# Reading mutations in a minibinder against adenylate kinase

The target is adenylate kinase.

Target sequence: MIIFFGPAGAGKSVQGQILAARHGWRWLSAGQLLRDTHDGELIHRMQSGELVPVEIINGLMGEALNKAKDINGVILDGYPRQLEQAKWLIESQSHHGQDVKLVIVLEVPRDEILERLRVRGRVDDTPEAIDKRLSIYRGEIYPILDYLNDNNIPIIHMSGVGTVGQVHDEIEKELVSRGIVEGAK

Starting binder sequence: GKKERMKKLKKEKKELEKLAEKIEEELPKNYWLVDMAYDGLEIVEYILSVMEEFDEDEISEEMKKILEELEKEFLSILERLKEIEKARQ

Here is the predicted structure of the unmutated complex.
Amino acid sequence: MIIFFGPAGAGKSVQGQILAARHGWRWLSAGQLLRDTHDGELIHRMQSGELVPVEIINGLMGEALNKAKDINGVILDGYPRQLEQAKWLIESQSHHGQDVKLVIVLEVPRDEILERLRVRGRVDDTPEAIDKRLSIYRGEIYPILDYLNDNNIPIIHMSGVGTVGQVHDEIEKELVSRGIVEGAK
Amino acid sequence: GKKERMKKLKKEKKELEKLAEKIEEELPKNYWLVDMAYDGLEIVEYILSVMEEFDEDEISEEMKKILEELEKEFLSILERLKEIEKARQ
């Protein structure tokens, strides 16, 4: 199992999905699980704008991981987002037959985020708003990274700067060097 | 063809941009919806960038399959966010 972290706009979803498609892995995102749910009460909560409880997200993730038990690899995107979710994931991984092998943190410098948003022409994206979003993101993931590190999970930081293809190639090269995937001959 | 498909995707990207702005303004604490909206925008922007740069015969069968899966994901995101917005009145 590989976990992807990155702030909104870093490209983590595209990168995770390209890897999954290339290697026949299952891409699992918390957003996808919420989107594809048939739970009428959960759908109602989302439509009202309510936050989704941790135990509901963990339940959906557990079902998805169980269905992926016989698949060669899994990529997690947008999960965990809270320390309690990370603890659940590590404590339950023996039931799913999928250990967390690697955490990839996509790093995009502040100036690159500002440039990407300038190109999109979003009116509300001031440097102060971007700094606040980055601070919130870091506050969410740092306790999770500490916990995963304490559990001896390898954590690597990869640049998200460049074309989608350039970033993908660097991630693929790292996975080859770690023996997670076979290199091209 | 390709020109018609790109025109449709550009229109759908615009719809998602409006939804993303509204969600971020009205539901900023709903991180799942905010993330879903930006994931959709990243996906459709990538699809369009590939279609703008390369002709169909310059794209491998593997890449065509990847782009098809990405398009399905984008459309699924767009439809779910439209449903949520419609339900909020």

Every structure and every effect on binding described here is a computational prediction rather than a measurement.

## 1. R80F

Does R80F give better predicted affinity than the starting binder has? Yes, much better. On the binder's third helix, Arg80 lies against target Arg35 and hydrogen-bonds to its backbone. Phe80 gives up that bond but touches both Arg35 and target Met46. A nonpolar ring probably suits methionine and the arginine's hydrocarbon stem better than another positive charge does. This mutant becomes the parent, the design on which further mutations are made.

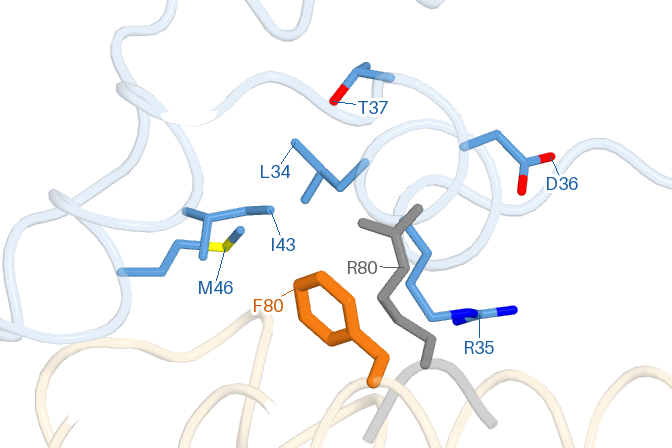
R80F, with the old side chain gray, the new one orange, and target residues including Arg35 and Met46 blue. Dashes in these pictures mark polar contacts in a single prediction; only those that persist from model to model count as bonds in the text.

## 2. Y31S/I77A/F80R

Is predicted binding increased, decreased or unchanged by Y31S/I77A/F80R? Sharply decreased. Restoring Arg80 undoes the previous gain and loses target Met46. On the binder's second helix, Ser31 hydrogen-bonds to target Arg81 but lacks tyrosine's reach to Leu51, Gln82 and Gln85, which may add to the cost. Binder position 77 only grazes the target either way.

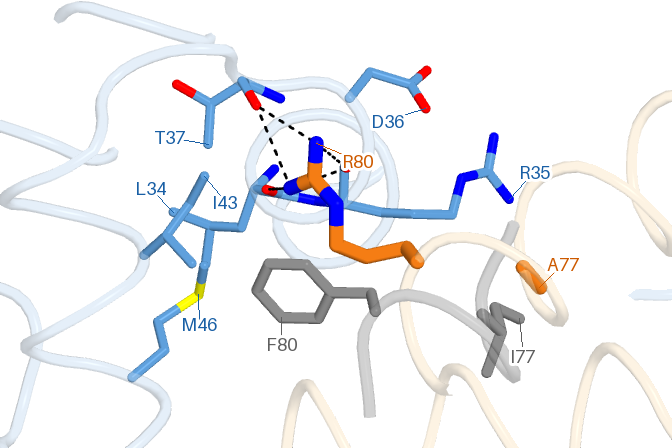
F80R and I77A near target Leu34, Arg35, Thr37 and Met46.

## 3. W32Y/E73I/F80Y

Would W32Y/E73I/F80Y give the target a stronger partner than the parent? No, a weaker one is predicted. Binder Tyr32 loses target Ile57 and Arg81, Ile73 loses the polar bonds to target Gln32 and Arg35, and Tyr80 loses target Met46. This mutant alone cannot tell us which loss matters.

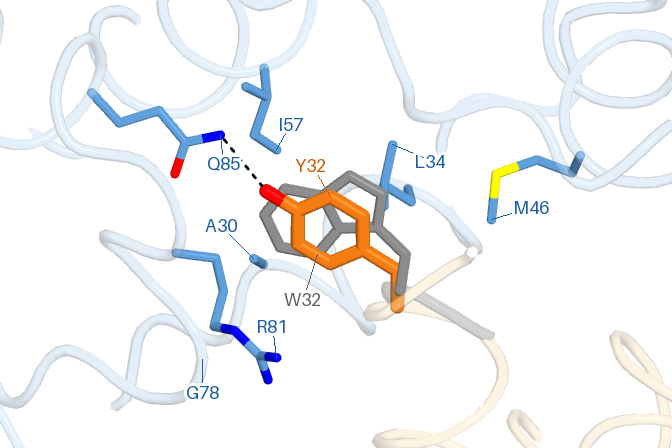
W32Y among target Ala30, Leu34, Ile57, Arg81 and Gln85.

## 4. Y46Q

Does Y46Q improve on the parent's affinity? No, predicted affinity is poorer. Tyr46, on the binder's second helix, covers target Val14, Ile18 and Val164. Glutamine keeps the valines but loses Ile18, suggesting that a smaller, polar side chain covers this hydrophobic patch less well.

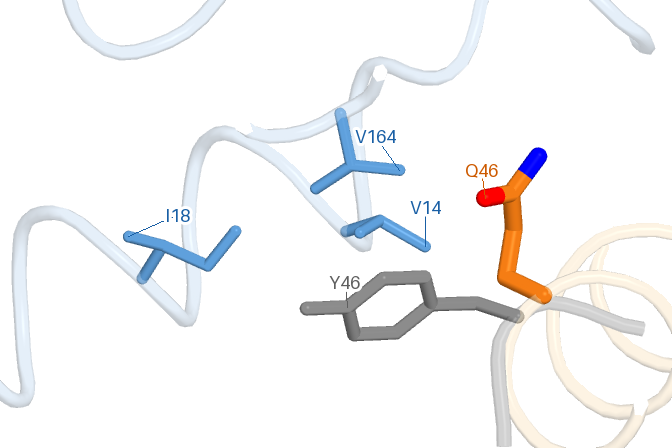
Y46Q beside target Val14, Ile18 and Val164.

## 5. A20Y/E73Q/F80Y

How should we classify the effect of A20Y/E73Q/F80Y? As a decrease in modelled binding. Binder Gln73 hydrogen-bonds to target Gln32 and Arg35 but, being neutral, cannot keep the salt bridge. Binder Tyr80 again misses target Met46, while Tyr20 only skims the surface. The lost charge and the added ring hydroxyl at 80 are both plausible causes.

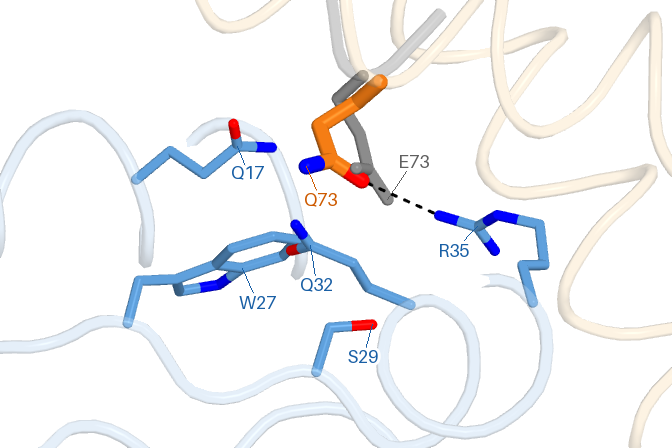
E73Q with target Trp27, Gln32 and Arg35.

## 6. K29I/E62A/R88I

Can we expect a stronger partner from K29I/E62A/R88I? No, an equivalent one, so the parent stays. Near the binder's end, Ile88 drops arginine's contact and backbone hydrogen bond with target Gln47, although binder Glu83 gains a bond to that residue. Binder positions 29 and 62 have only glancing contacts to lose.

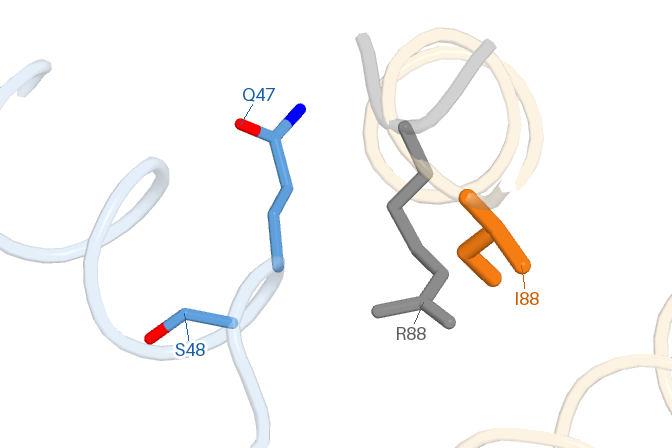
R88I near target Gln47 and Ser48.

## 7. A20Q/S76Q/I84L

Is affinity better with A20Q/S76Q/I84L? No, it is predicted to be about equal. Binder Gln20 gains a hydrogen bond to target Arg122, while Gln76 loses serine's bond to target Arg35. Binder Leu84 keeps target Gln47 and adds Met46. These changes may cancel, or each may matter little.

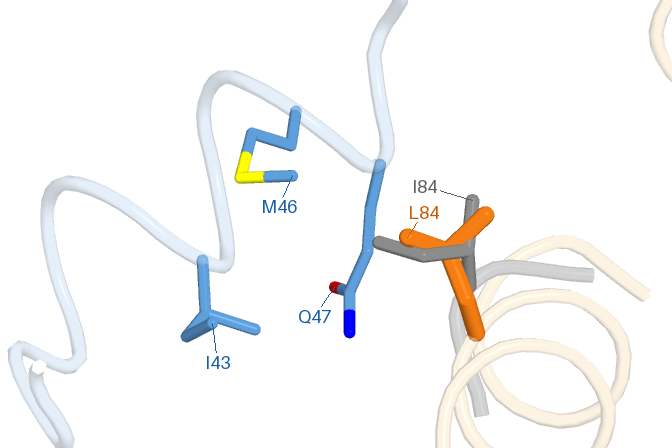
I84L beside target Ile43, Met46 and Gln47.

## 8. E21D

Does E21D raise binding, lower it or leave it alone? Computed binding is essentially unchanged. On the binder's first helix, the shorter acid trades a like-charge approach to target Asp124 for a salt bridge with Arg122. That looks favorable, so the contacts do not explain the result.

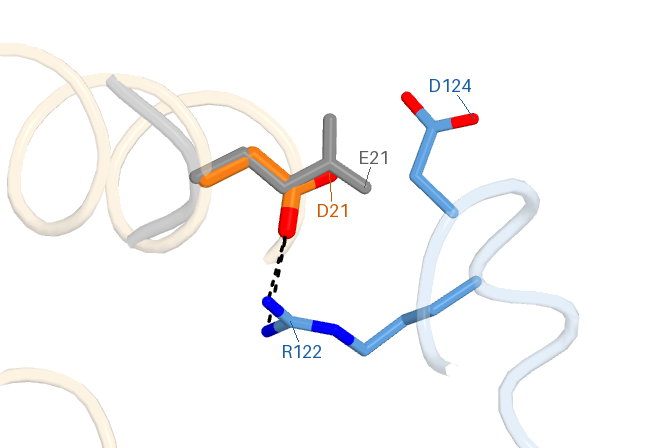
E21D with target Arg122 and Asp124.

## 9. D35E/D39M/E69I

Does the target get a stronger partner in D35E/D39M/E69I? No, a weaker one, by prediction. On the binder's second helix, Met39 reaches target Trp27 but gives up the salt bridge to Lys12. Binder Glu35 picks up that bridge and keeps target Arg81, yet now approaches the target's negative Asp77. Binder Ile69 makes little contact. The original aspartates may fit this charged region better.

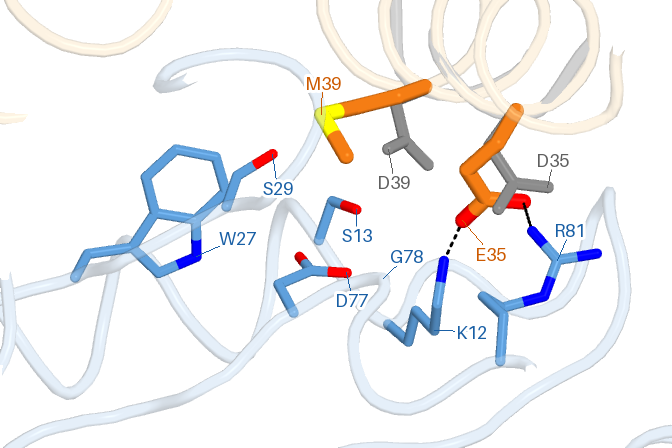
D39M and D35E among target Lys12, Trp27, Asp77 and Arg81.

## 10. E73Y

Does E73Y give better affinity than the parent has? No, far poorer predicted affinity. On the binder's third helix, Glu73 hydrogen-bonds to target Gln32 and pairs with Arg35. Tyrosine rests against target Gln17, Trp27 and Gln32 but makes neither bond, and binder Ser76 also loses its bond to Arg35. Added surface contact apparently cannot replace this polar network.

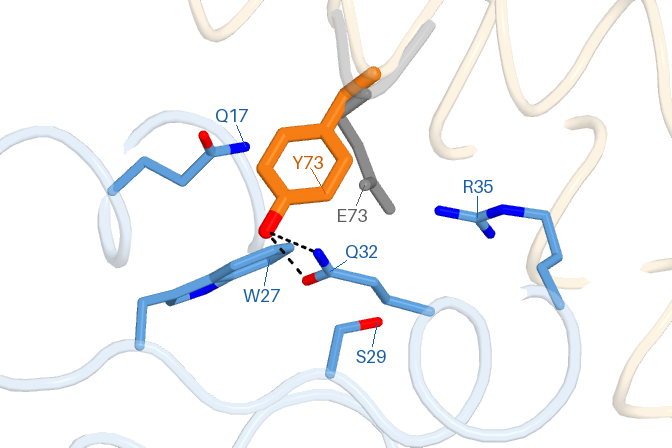
E73Y with target Gln17, Trp27, Gln32 and Arg35.

## 11. E17Y/I84L/R88N

Which way does E17Y/I84L/R88N move predicted binding? Neither way, to speak of. Binder Leu84 and Asn88 both stay in touch with target Gln47. Tyr17, on the binder's first helix, now leans on target Arg122 and bonds to its backbone, but the extra contact brings no evident net benefit.

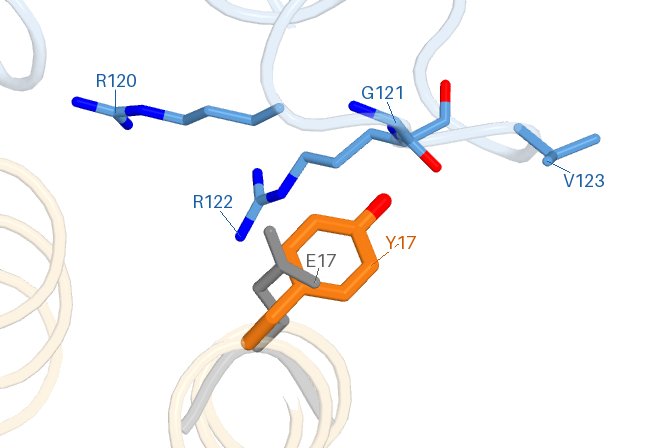
E17Y near target Arg120, Arg122 and Val123.

## 12. E24L/E42D/E69I

Would E24L/E42D/E69I make a stronger partner than the parent? Yes, a stronger one is predicted. On the binder's second helix, Glu42 bonds to the target's loop backbone at Gly9, Ala10 and Gly11. The shorter Asp42 keeps Gly11 and adds a salt bridge to target Arg120. Binder Leu24 replaces a salt bridge to target Arg133 with nonpolar contact, and Ile69 remains marginal. Elsewhere, binder Glu62 pairs with target Arg22, and Glu21 no longer crowds target Asp124.

Better charge placement may be responsible, though no single mutation can take the credit. All three carry forward in the new parent, alongside R80F.

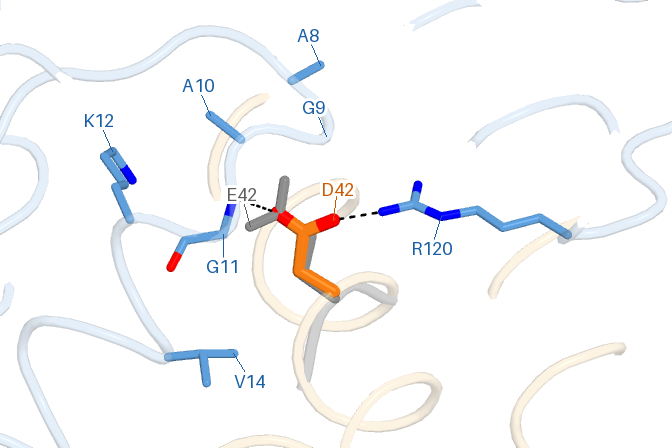
E42D beside target Gly9, Ala10, Gly11 and Arg120.

## 13. Y38R/I69S/I84R

Is binding increased, decreased or unchanged with Y38R/I69S/I84R? Greatly decreased, in the prediction. Tyr38, on the binder's second helix, touches target Ala8 and hydrogen-bonds to Arg133. Arginine there pairs with target Asp125 but sits close to Arg120, Arg122 and Arg133, so repulsion is a likely contributor. Binder Arg84 also loses target Met46, while Ser69 stays peripheral.

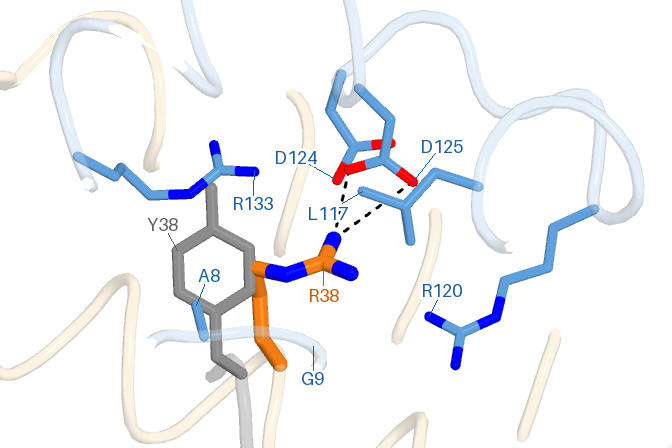
Y38R among target Ala8, Arg120, Asp125 and Arg133.

## 14. E73M

Does E73M improve affinity? No, computed affinity is much poorer. Binder Met73 still touches target Trp27 but loses Gln17, the hydrogen bond to Gln32 and the salt bridge to Arg35. Together with E73Y, this suggests that the carboxylate is what counts here.

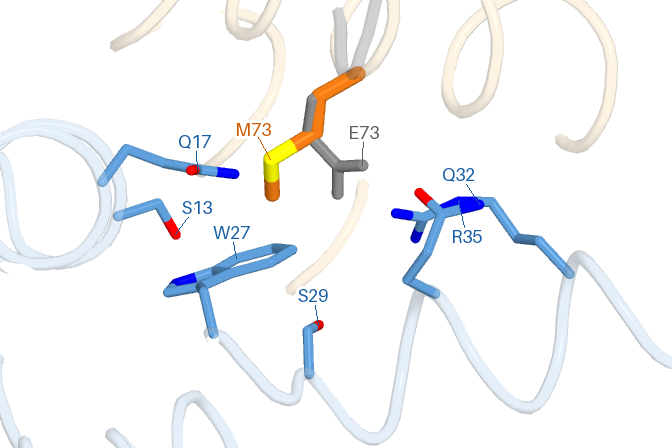
E73M near target Gln17, Trp27, Gln32 and Arg35.

## 15. W32Y

What does W32Y alone do to predicted binding? It leaves it about unchanged, and the parent stays. On the binder's second helix, tyrosine loses tryptophan's contacts with target Ile57 and Arg81, but keeps Ala30, Leu34 and Val52 and hydrogen-bonds to Gln85. Either ring seems adequate. That points to E73I or F80Y as the trouble in mutant 3, although its parent differs.

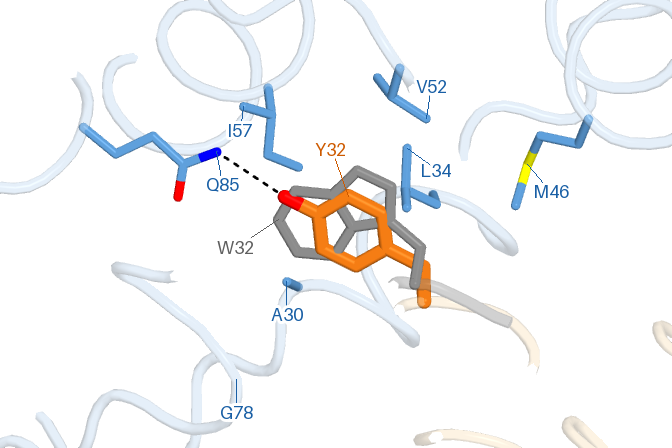
W32Y with target Ala30, Leu34, Val52, Ile57 and Gln85.

## 16. Y31R/Y46W/I84T

Should we expect Y31R/Y46W/I84T to be a stronger partner? No, a weaker one. Binder Arg31 gives up tyrosine's contacts with target Leu51, Gln82 and Gln85, gaining a salt bridge to Glu140 but approaching the positive Arg81. Binder Thr84 loses target Met46. These costs may outweigh any benefit from binder Trp46, which keeps the target's valines and adds Ile18.

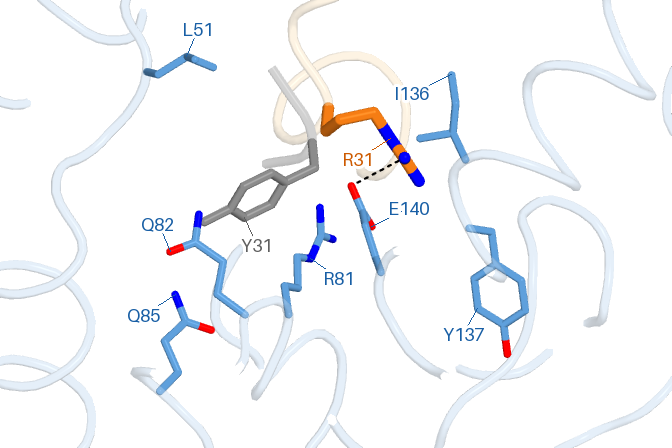
Y31R among target Leu51, Arg81, Gln82, Gln85 and Glu140.

## 17. Y31W/D39Y/E62I

Is affinity any better with Y31W/D39Y/E62I? No, it is predicted to be far poorer. The mutant cannot be placed reliably on the target, so its contacts are unknown. In the parent, Tyr31 bonds to target Gln82 and Gln85, while Asp39 and Glu62 pair with target Lys12 and Arg22, respectively. Adding bulk while removing both acids may disrupt the fit.

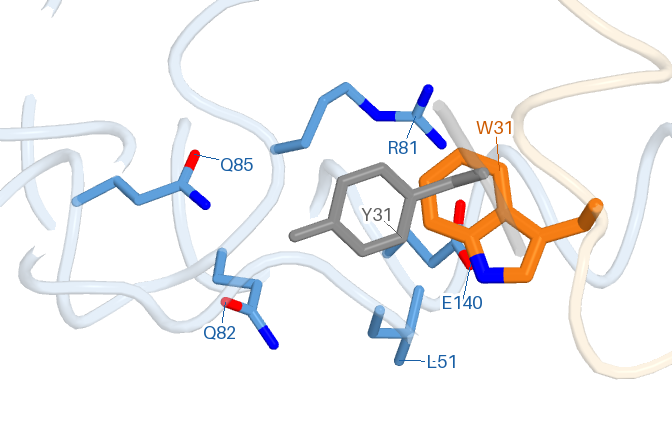
Y31W, laid onto the parent's pose, near target Leu51, Arg81, Gln82 and Gln85.

## 18. D39L/D42R/A87S

Does D39L/D42R/A87S offer the target a stronger partner? No, a far weaker one is predicted, again without a trustworthy bound structure. The parent's Asp39 and Asp42 pair with target Lys12 and Arg120, so removing one charge and reversing the other plausibly turns attraction into repulsion. A87S alters a contact with target Gln47, and its share cannot be separated.

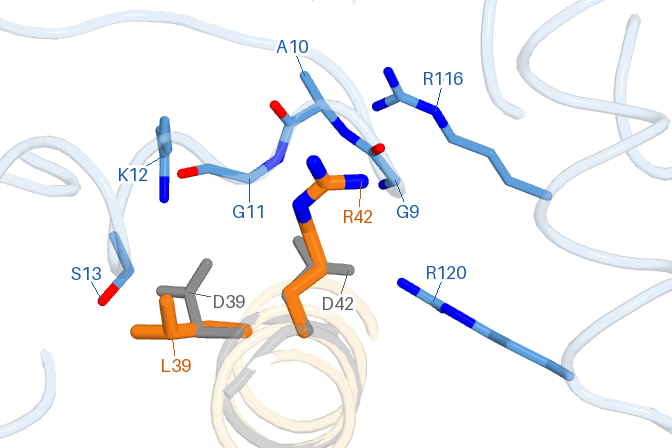
D42R and D39L, laid onto the parent's pose, near target Gly11, Lys12 and Arg120.

## What the target asks of a binder

The best design is mutant 12, which carries E24L/E42D/E69I/R80F and is predicted to bind far better than the start.

Final sequence: GKKERMKKLKKEKKELEKLAEKILEELPKNYWLVDMAYDGLDIVEYILSVMEEFDEDEISEEMKKILEILEKEFLSILEFLKEIEKARQ

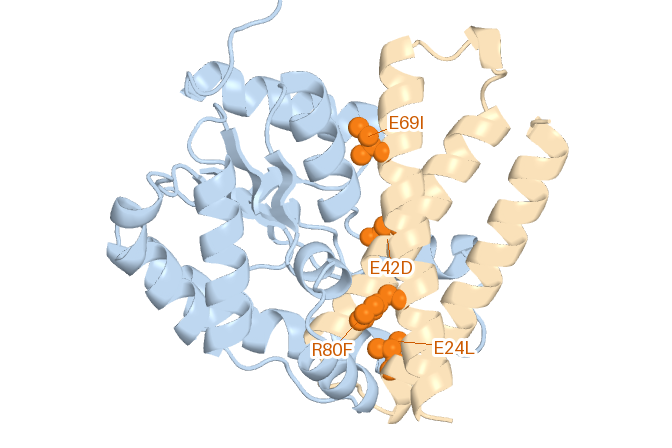
The final complex, with the target pale blue, the binder pale orange, and side chains that differ from the start as orange spheres.

The binder's second and third helices carry most of the interface. The clearest lessons come from single mutations: the predictions favor phenylalanine at 80 against target Arg35 and Met46, glutamate at 73 bonding to target Gln32 and Arg35, and an aromatic ring at 46 over target Val14 and Val164. Binder position 32 accepts either tryptophan or tyrosine.

With less certainty, since the evidence comes from combined mutations, they favor aspartates at binder positions 35, 39 and 42, facing target Arg81, Lys12 and Arg120. The same goes for tyrosines at 31 and 38 and a hydrophobic side chain at 84.

The predictions argue against removing the acid at 73, putting bulky neutral residues at 39, or placing positive charge beside the target's arginines. Mutants that add bonds from binder positions 17, 20 or 21 show no clear gain, so an extra contact is not by itself a reason to expect tighter binding.